Engineer: What is the target, and where does the binder sit?

Analyst: It is subunit F of a V-type ATP synthase from candidate-phyla bacteria, or possibly one domain of it. The site is a largely hydrophobic surface of strands, flanking helices and loops.

Engineer: The target sequence is MTIAIVGEEKSILGFKALGVESFFVKEEKDIEAMASKIKEKEVGIIFLMQQTFEKFKSQFDFLFQQALPAVLVVPSAFATEKTNFLKETLERALGTDKINLS

The starting design, a three-helix minibinder of 79 residues, is MSELERYRRERREDEEKVEKEVEGKSAEEALRIMMESRIRRAKRLVEVYEKIGDEEGLKEARRALAILQKAFDLIFNRN

In silico complex, binder last:
Amino acid sequence: MTIAIVGEEKSILGFKALGVESFFVKEEKDIEAMASKIKEKEVGIIFLMQQTFEKFKSQFDFLFQQALPAVLVVPSAFATEKTNFLKETLERALGTDKINLS
Amino acid sequence: MSELERYRRERREDEEKVEKEVEGKSAEEALRIMMESRIRRAKRLVEVYEKIGDEEGLKEARRALAILQKAFDLIFNRN
């Protein structure tokens, strides 16, 4: 079971470079593609960037109809510097044998 | 409105509250506030499924809570 992050490419590209499962969302079809991959990859936790959530609120409703995967909306108040801390923190968690959350 | 629908509406409101709560905080404290709030909400969802008697939902809610608690420990209890 893995951790994923969802947002605009410019906001989350660094997470992908570090090996964090990343879903770039620019339009509604990207969310449908994401939905099929979440189950296939056994995603346990999703960090969802708030700006992206607000842009496509109704399209993300399906994620909130069930308990798994566990969704955390990353607040817009997270400046780029705070998002970098999240990236570094997830990198440390993923870089050990602790990446399996099962 | 069902208990579950009320929970989901309150969740959206809580997300806005967290946004205000993390303003001016350090990056570490902001992440901690976000994750602690999410864990409290996961505990509430377990309570909702217990109240309505939905065994499948309860199993999933408990697993989601456990996953969130494990992630919190990995992030904040790392020496």

How are mutations judged?

Analyst: Each round is compared with the parent, the best design so far. Structures and outcomes alike are computed, not measured.

Engineer: We begin with R8F. The binder's R8, in helix 1, hydrogen-bonds to target Q65.

Analyst: This is predicted to destabilize the complex. The ring lies against target F64, Q65 and Q66, but apparently does not repay the lost hydrogen bond and weaker packing elsewhere.

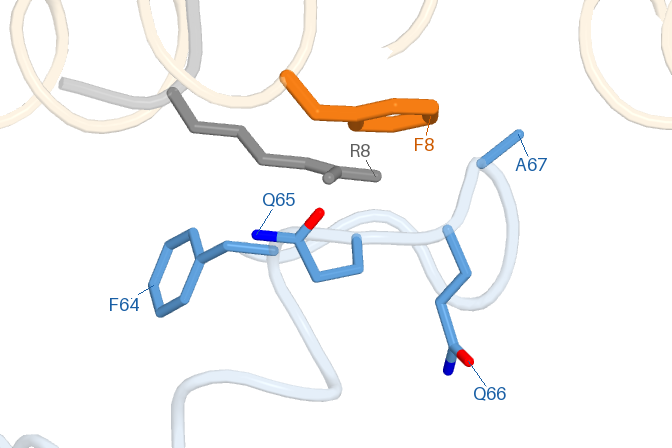
R8F near target F64, Q65 and Q66, with the old side chain gray, the new one orange and target residues blue. Here and below, any dashes link polar atoms that lie close in one sampled model; the text goes by what most predictions agree on, which may be fewer bonds.

Engineer: What about R8F with R38E? R38, in helix 2, touches target L72 and hydrogen-bonds to the backbone of target V71.

Analyst: The pair is predicted to stabilize the complex and becomes the parent. F8 meets target Q65 and Q66, and E38 keeps L72. Binder R11 gains a hydrogen bond to the Q66 backbone, and binder R12 reaches target F53 and F64. R38E seems to make the difference, perhaps by letting helix 1 settle, though it is untested without F8.

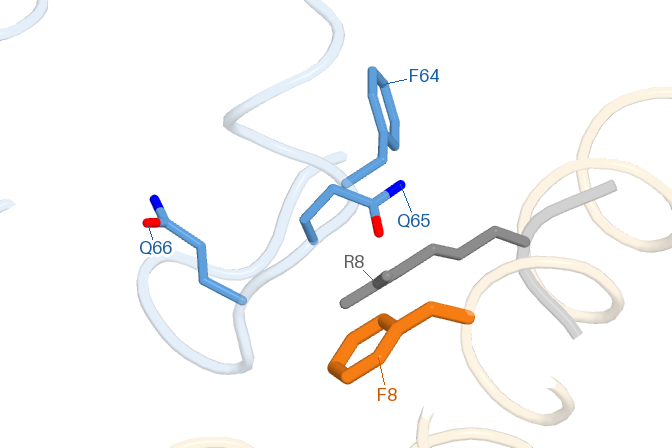
R8F beside target F64, Q65 and Q66.

Engineer: Next come E15Q and I67F. E15 touches target F64, while I67, in helix 3, nestles among target M1, G44, I45 and L101.

Analyst: Predicted stability is about unchanged, so the parent stays. Q15 keeps F64, and F67 adds target T2 and I3. However, binder R12 leaves F53 and F64, and binder E16 loses its salt bridge to target K57. Gains and losses may cancel.

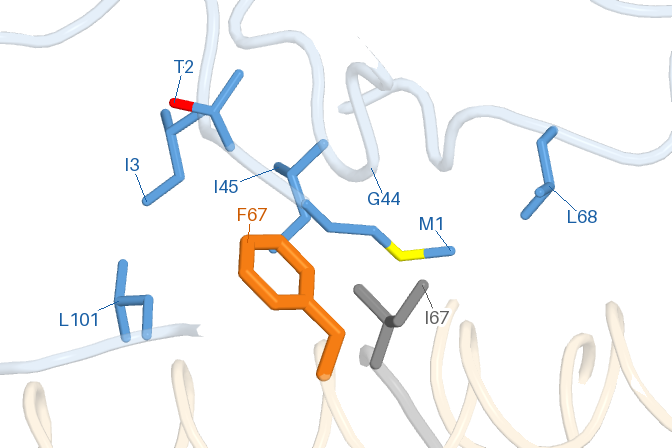
I67F among target M1, T2, I3, G44, I45 and L101.

Engineer: And E19K with R78K? E19 rests on target V73, and R78, in the binder's tail, lies near the like charge of target R92.

Analyst: Together they are predicted to destabilize the complex. K19 leaves V73 and only grazes target Q50 and E54, while K78 touches R92 but is still positive. Losing V73 without relieving the repulsion could explain it.

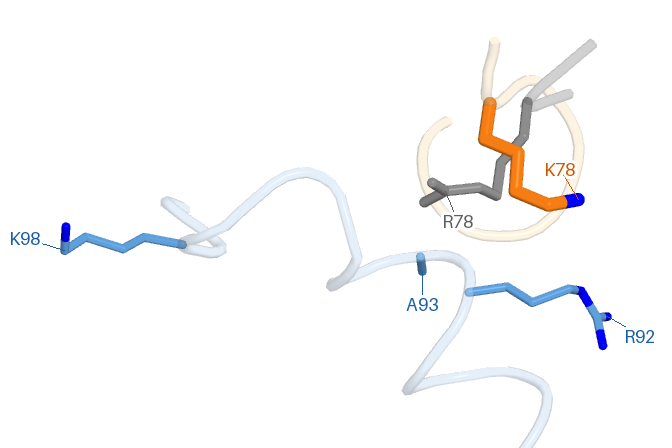
R78K near target R92, A93 and K98.

Engineer: How about E28D and R63W? E28 touches target F85, and R63 lies along target M1 and L68.

Analyst: The prediction is a less stable complex, with the binder repositioned. D28 trades F85 for target F78 and a salt bridge to K82. W63 leaves L68 and spreads over target M1, T2, G44 and I45. Helix 1 loses packing against F53 and F64, possibly the price of that movement.

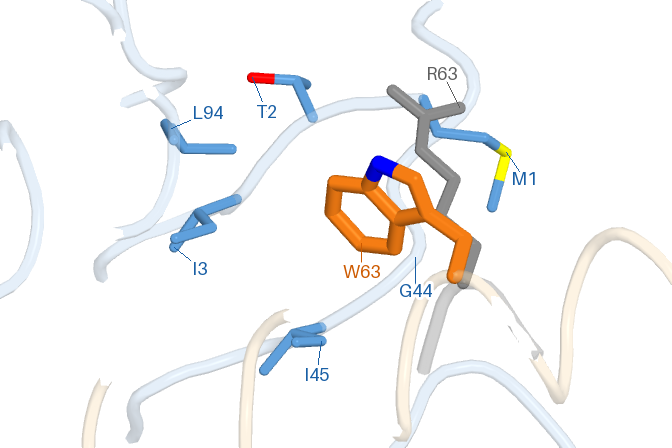
R63W near target M1, T2, G44 and I45, with the old binder laid onto the new pose.

Engineer: Now A27P. A27 sits at the start of helix 2, against target F78 and F85.

Analyst: It is predicted to stabilize the complex and is carried forward. Proline keeps both aromatic partners, and binder M34 gains F78. Proline suits a helix's first turn, so it probably steadies the backbone while presenting a compact nonpolar ring.

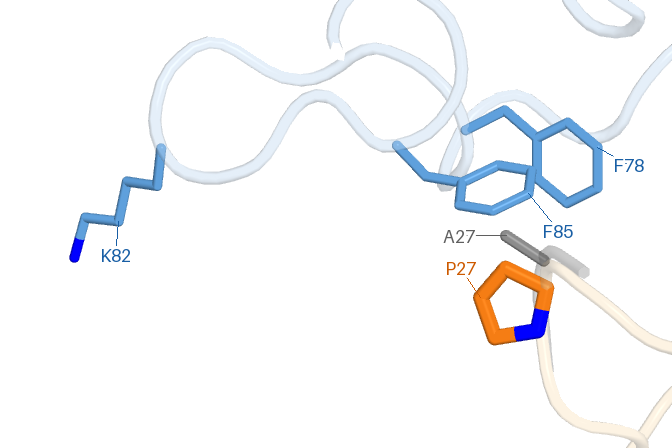
A27P beside target F78, K82 and F85.

Engineer: What if E60N joins I67F? E60, in helix 3, touches target L68, and I67 occupies its hollow by target M1 and I45.

Analyst: That combination is predicted to destabilize the complex. N60 hardly reaches target L68. F67 again adds T2 and I3, while the binder's R12 packing and E16 salt bridge disappear. Either mutation could be responsible.

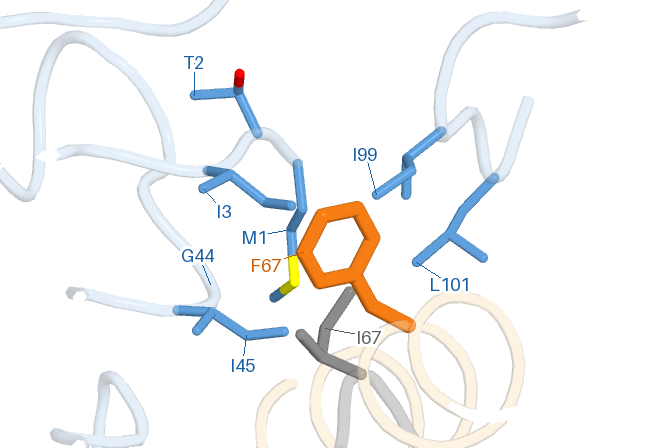
I67F with target M1, T2, I3, I45 and L101.

Engineer: Then I67F with L74R? I67's partners include target L101, and L74, late in helix 3, touches target I99.

Analyst: A large destabilization is predicted, and the binder moves. F67 loses L101, while R74 leaves I99 to touch target A93 and hydrogen-bond to its backbone. Releasing both hydrophobic residues probably loosens the hold on the target's tail.

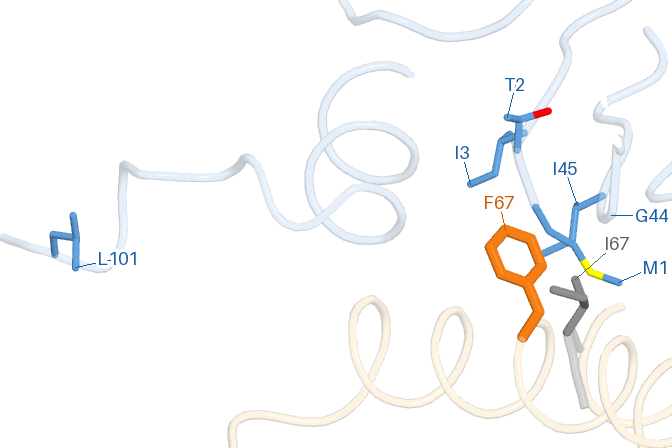
I67F near target M1, I3, G44, I45 and L101.

Engineer: What does M34I do? M34, in helix 2, contacts target P75 and F78.

Analyst: It leaves the complex about as stable in the prediction, and is not kept. Isoleucine contacts target L72 and V74 instead, apparently an even exchange of hydrophobic partners.

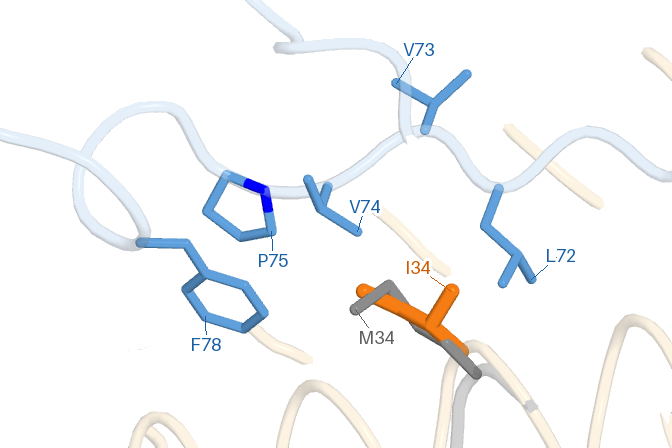
M34I by target L72, V74, P75 and F78.

Engineer: Consider F8W and L74N. F8 lies against target Q65 and Q66, and L74 against target I99.

Analyst: These are predicted to destabilize the complex greatly. W8 adds target F64, but binder R11 loses both F64 and its hydrogen bond to Q66. N74 gives up I99 for a hydrogen bond to the target's A93 backbone. Crowding at one end and lost nonpolar contact at the other may both contribute.

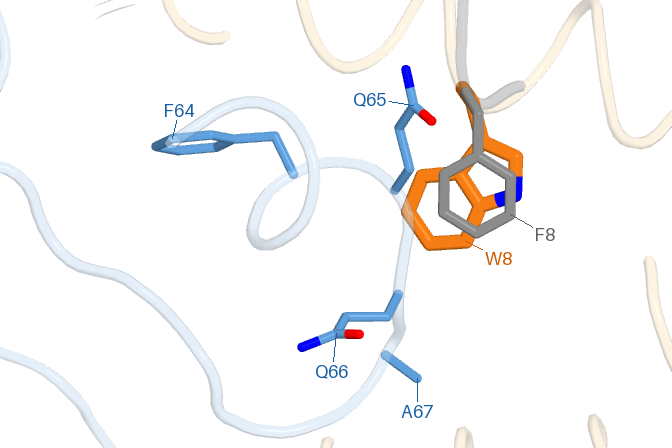
F8W against target F64, Q65 and Q66.

Engineer: And I67F alone, replacing the isoleucine among target M1, G44, I45 and L101?

Analyst: By itself it is predicted to destabilize the complex. The ring adds T2 and I3, yet binder R12 and E16 lose partners, as in every round with F67. The extra bulk likely changes how the whole bundle sits, so more local contact need not help.

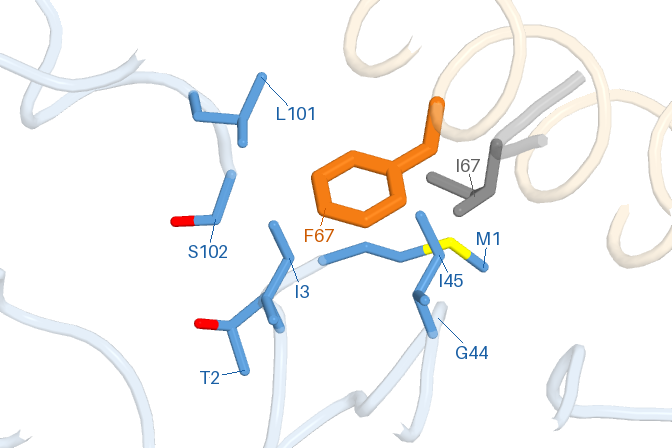
I67F amid target M1, T2, I3, G44, I45 and L101.

Engineer: Next is E19L with L74R. Their present partners are target V73 and I99, respectively.

Analyst: Predicted stability falls sharply. L19 keeps V73, whereas R74 leaves I99 and hydrogen-bonds to the backbone of target A93 and L94. Binder K70 also loses target L101. Suspicion falls on position 74, though it is not isolated.

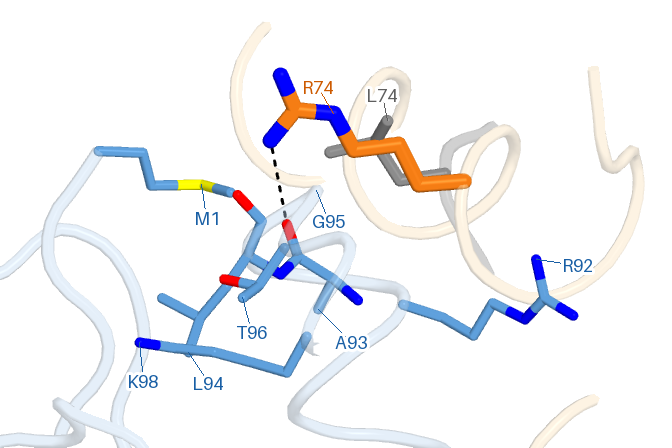
L74R near target A93, L94 and G95.

Engineer: Suppose L74R comes with M35F. L74 has its I99 contact, and M35, in helix 2, touches target L72.

Analyst: This too is predicted to destabilize the complex, though less severely than the earlier L74R pairs. F35 keeps L72 and adds target F47, which may soften the loss. R74 hydrogen-bonds to the target's K98 backbone, again without I99.

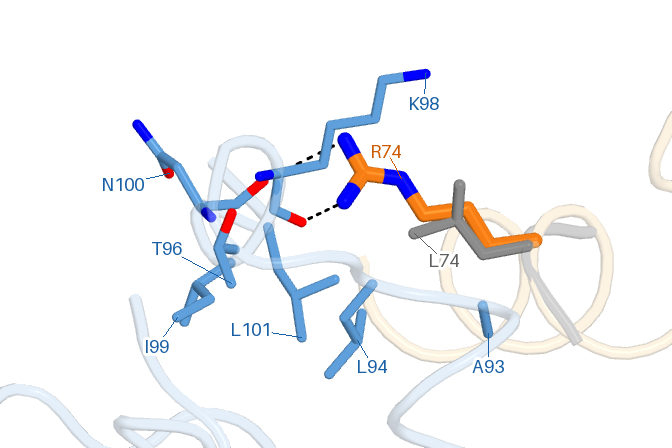
L74R near target K98, I99 and L101.

Engineer: What about R78K alone? In this parent, R78 only brushes target A93 and T96.

Analyst: No real change in stability is predicted, and the parent stands. K78 touches A93 and hydrogen-bonds to its backbone, apparently to little effect. That hints that E19K caused the earlier pair's loss, although the parent differed then.

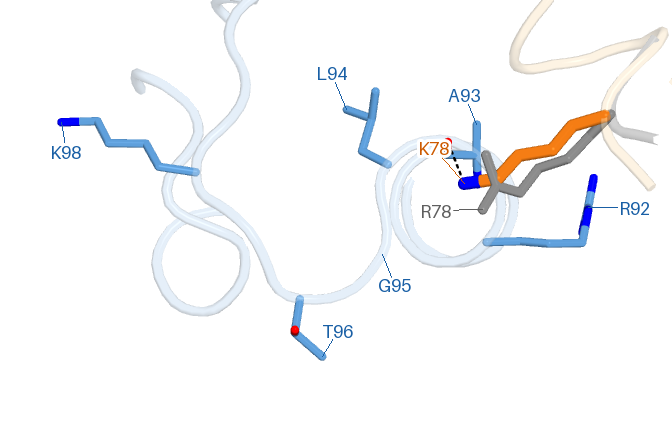
R78K beside target R92, A93 and T96.

Engineer: Now K51A and R63E. K51, in helix 2, has no lasting target contact, while R63 touches target M1 and L68.

Analyst: The complex is predicted to be far less stable. A51 stays away from the target, and E63 keeps L68 but loses M1. Shortening and reversing the charge at 63 is a plausible cause, but K51A could affect the binder's own fold.

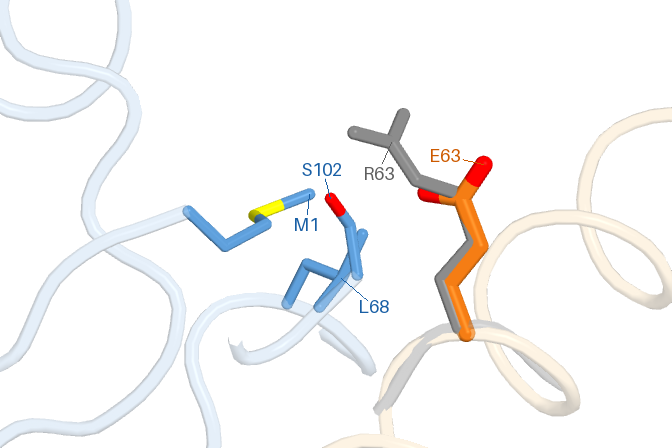
R63E near target M1, L68 and S102.

Engineer: How does E60N fare alone, given E60's contact with target L68?

Analyst: It is predicted to destabilize the complex strongly. The shorter asparagine only skims target M1 and L68, and binder R12, E19 and M34 lose contacts elsewhere. Glutamate's reach may matter, as may its better fit in a helix. The contacts do not explain why the loss was milder alongside I67F.

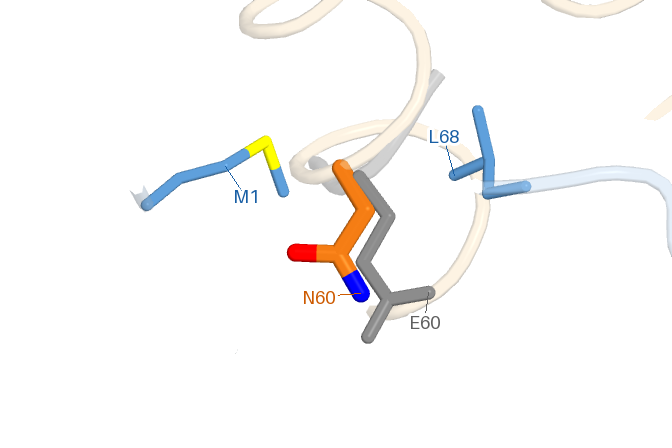
E60N near target M1 and L68, with the old binder laid onto the new pose.

Engineer: And P27I, where proline meets target F78 and F85?

Analyst: Here the prediction is a steep drop in stability. Isoleucine keeps both rings and adds target E81, but binder M34 loses F78. Since even alanine was replaced with a gain by proline, backbone shape probably matters more here than hydrophobic bulk.

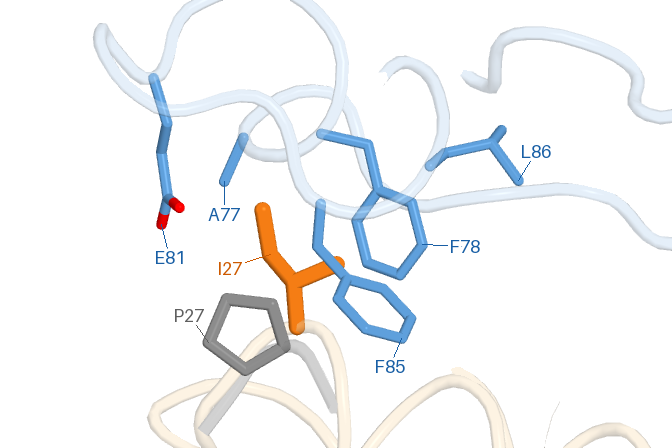
P27I beside target F78, E81 and F85.

Engineer: What about F8R with P27G? F8 touches target Q65 and Q66, and P27 touches those same two phenylalanines.

Analyst: They are predicted to destabilize the complex substantially. R8 hydrogen-bonds to the backbone of target F64 and Q65, but binder R11 loses its Q66 bond and R12 its aromatic partners. G27 loses F78 and scarcely meets F85. Glycine's flexibility is a likely cost, though the two effects cannot be separated.

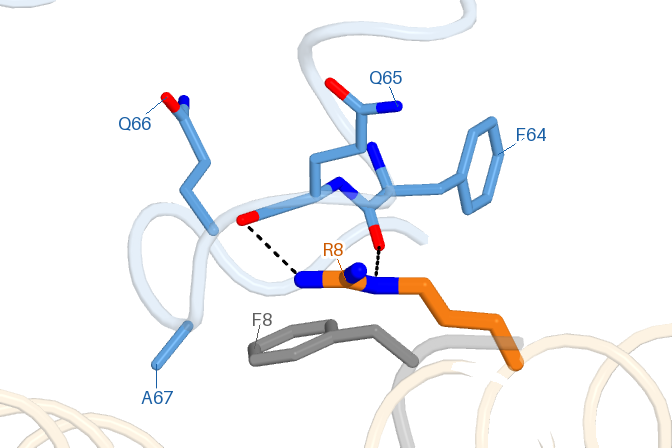
F8R near target F64, Q65 and Q66.

Engineer: Then R11F and I75W. R11 touches target F64 and hydrogen-bonds to the Q66 backbone, while I75, in helix 3, touches target T89.

Analyst: A much less stable complex is predicted, with the binder displaced. F11 keeps F64 but cannot make the hydrogen bond. W75 reaches target F47 and bonds to the T89 backbone, while binder E16 loses its salt bridge. The large ring may force the movement, but neither mutation is tested alone.

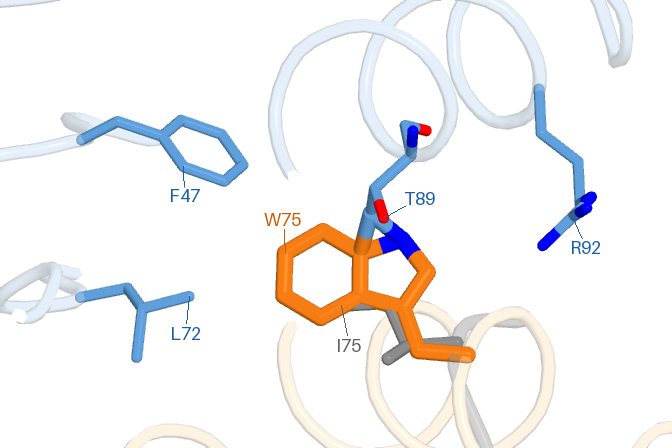
I75W near target F47, L72 and T89, with the old binder laid onto the new pose.

Engineer: Which design comes out best?

Analyst: The one carrying R8F, R38E and A27P. It is predicted to form a far more stable complex than the start, with a confidently modelled interface. Its sequence is MSELERYFRERREDEEKVEKEVEGKSPEEALRIMMESEIRRAKRLVEVYEKIGDEEGLKEARRALAILQKAFDLIFNRN

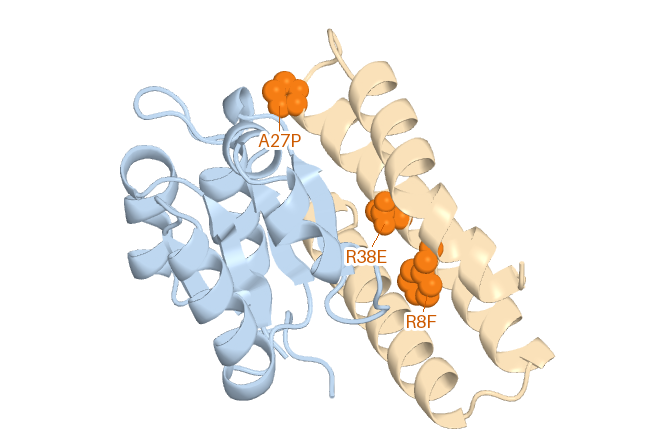
The final complex, with the target pale blue, the binder pale orange and the side chains changed from the start as orange spheres.

Engineer: So what does this target want from a binder?

Analyst: The predictions favor contact from all three helices. On helix 1, they favor F8 against target Q65 and Q66, when paired with E38 on helix 2. The best design also keeps R11 and R12 by target F64, E16 paired with target K57, and E19 on target V73.

On helix 2, they favor proline at 27 against target F78 and F85, and accept either methionine or isoleucine at 34. On helix 3, they favor glutamate at 60 by target L68 and isoleucine at 67 by target M1 and I45. Paired mutations also suggest keeping R63, L74 against target I99, and I75 against target T89.

They disfavor isoleucine at 27, asparagine at 60 and phenylalanine at 67, and less conclusively glycine at 27, polar residues at 74 and tryptophan at 63 or 75. A new local contact is generally not favored when the binder gives up its hold elsewhere.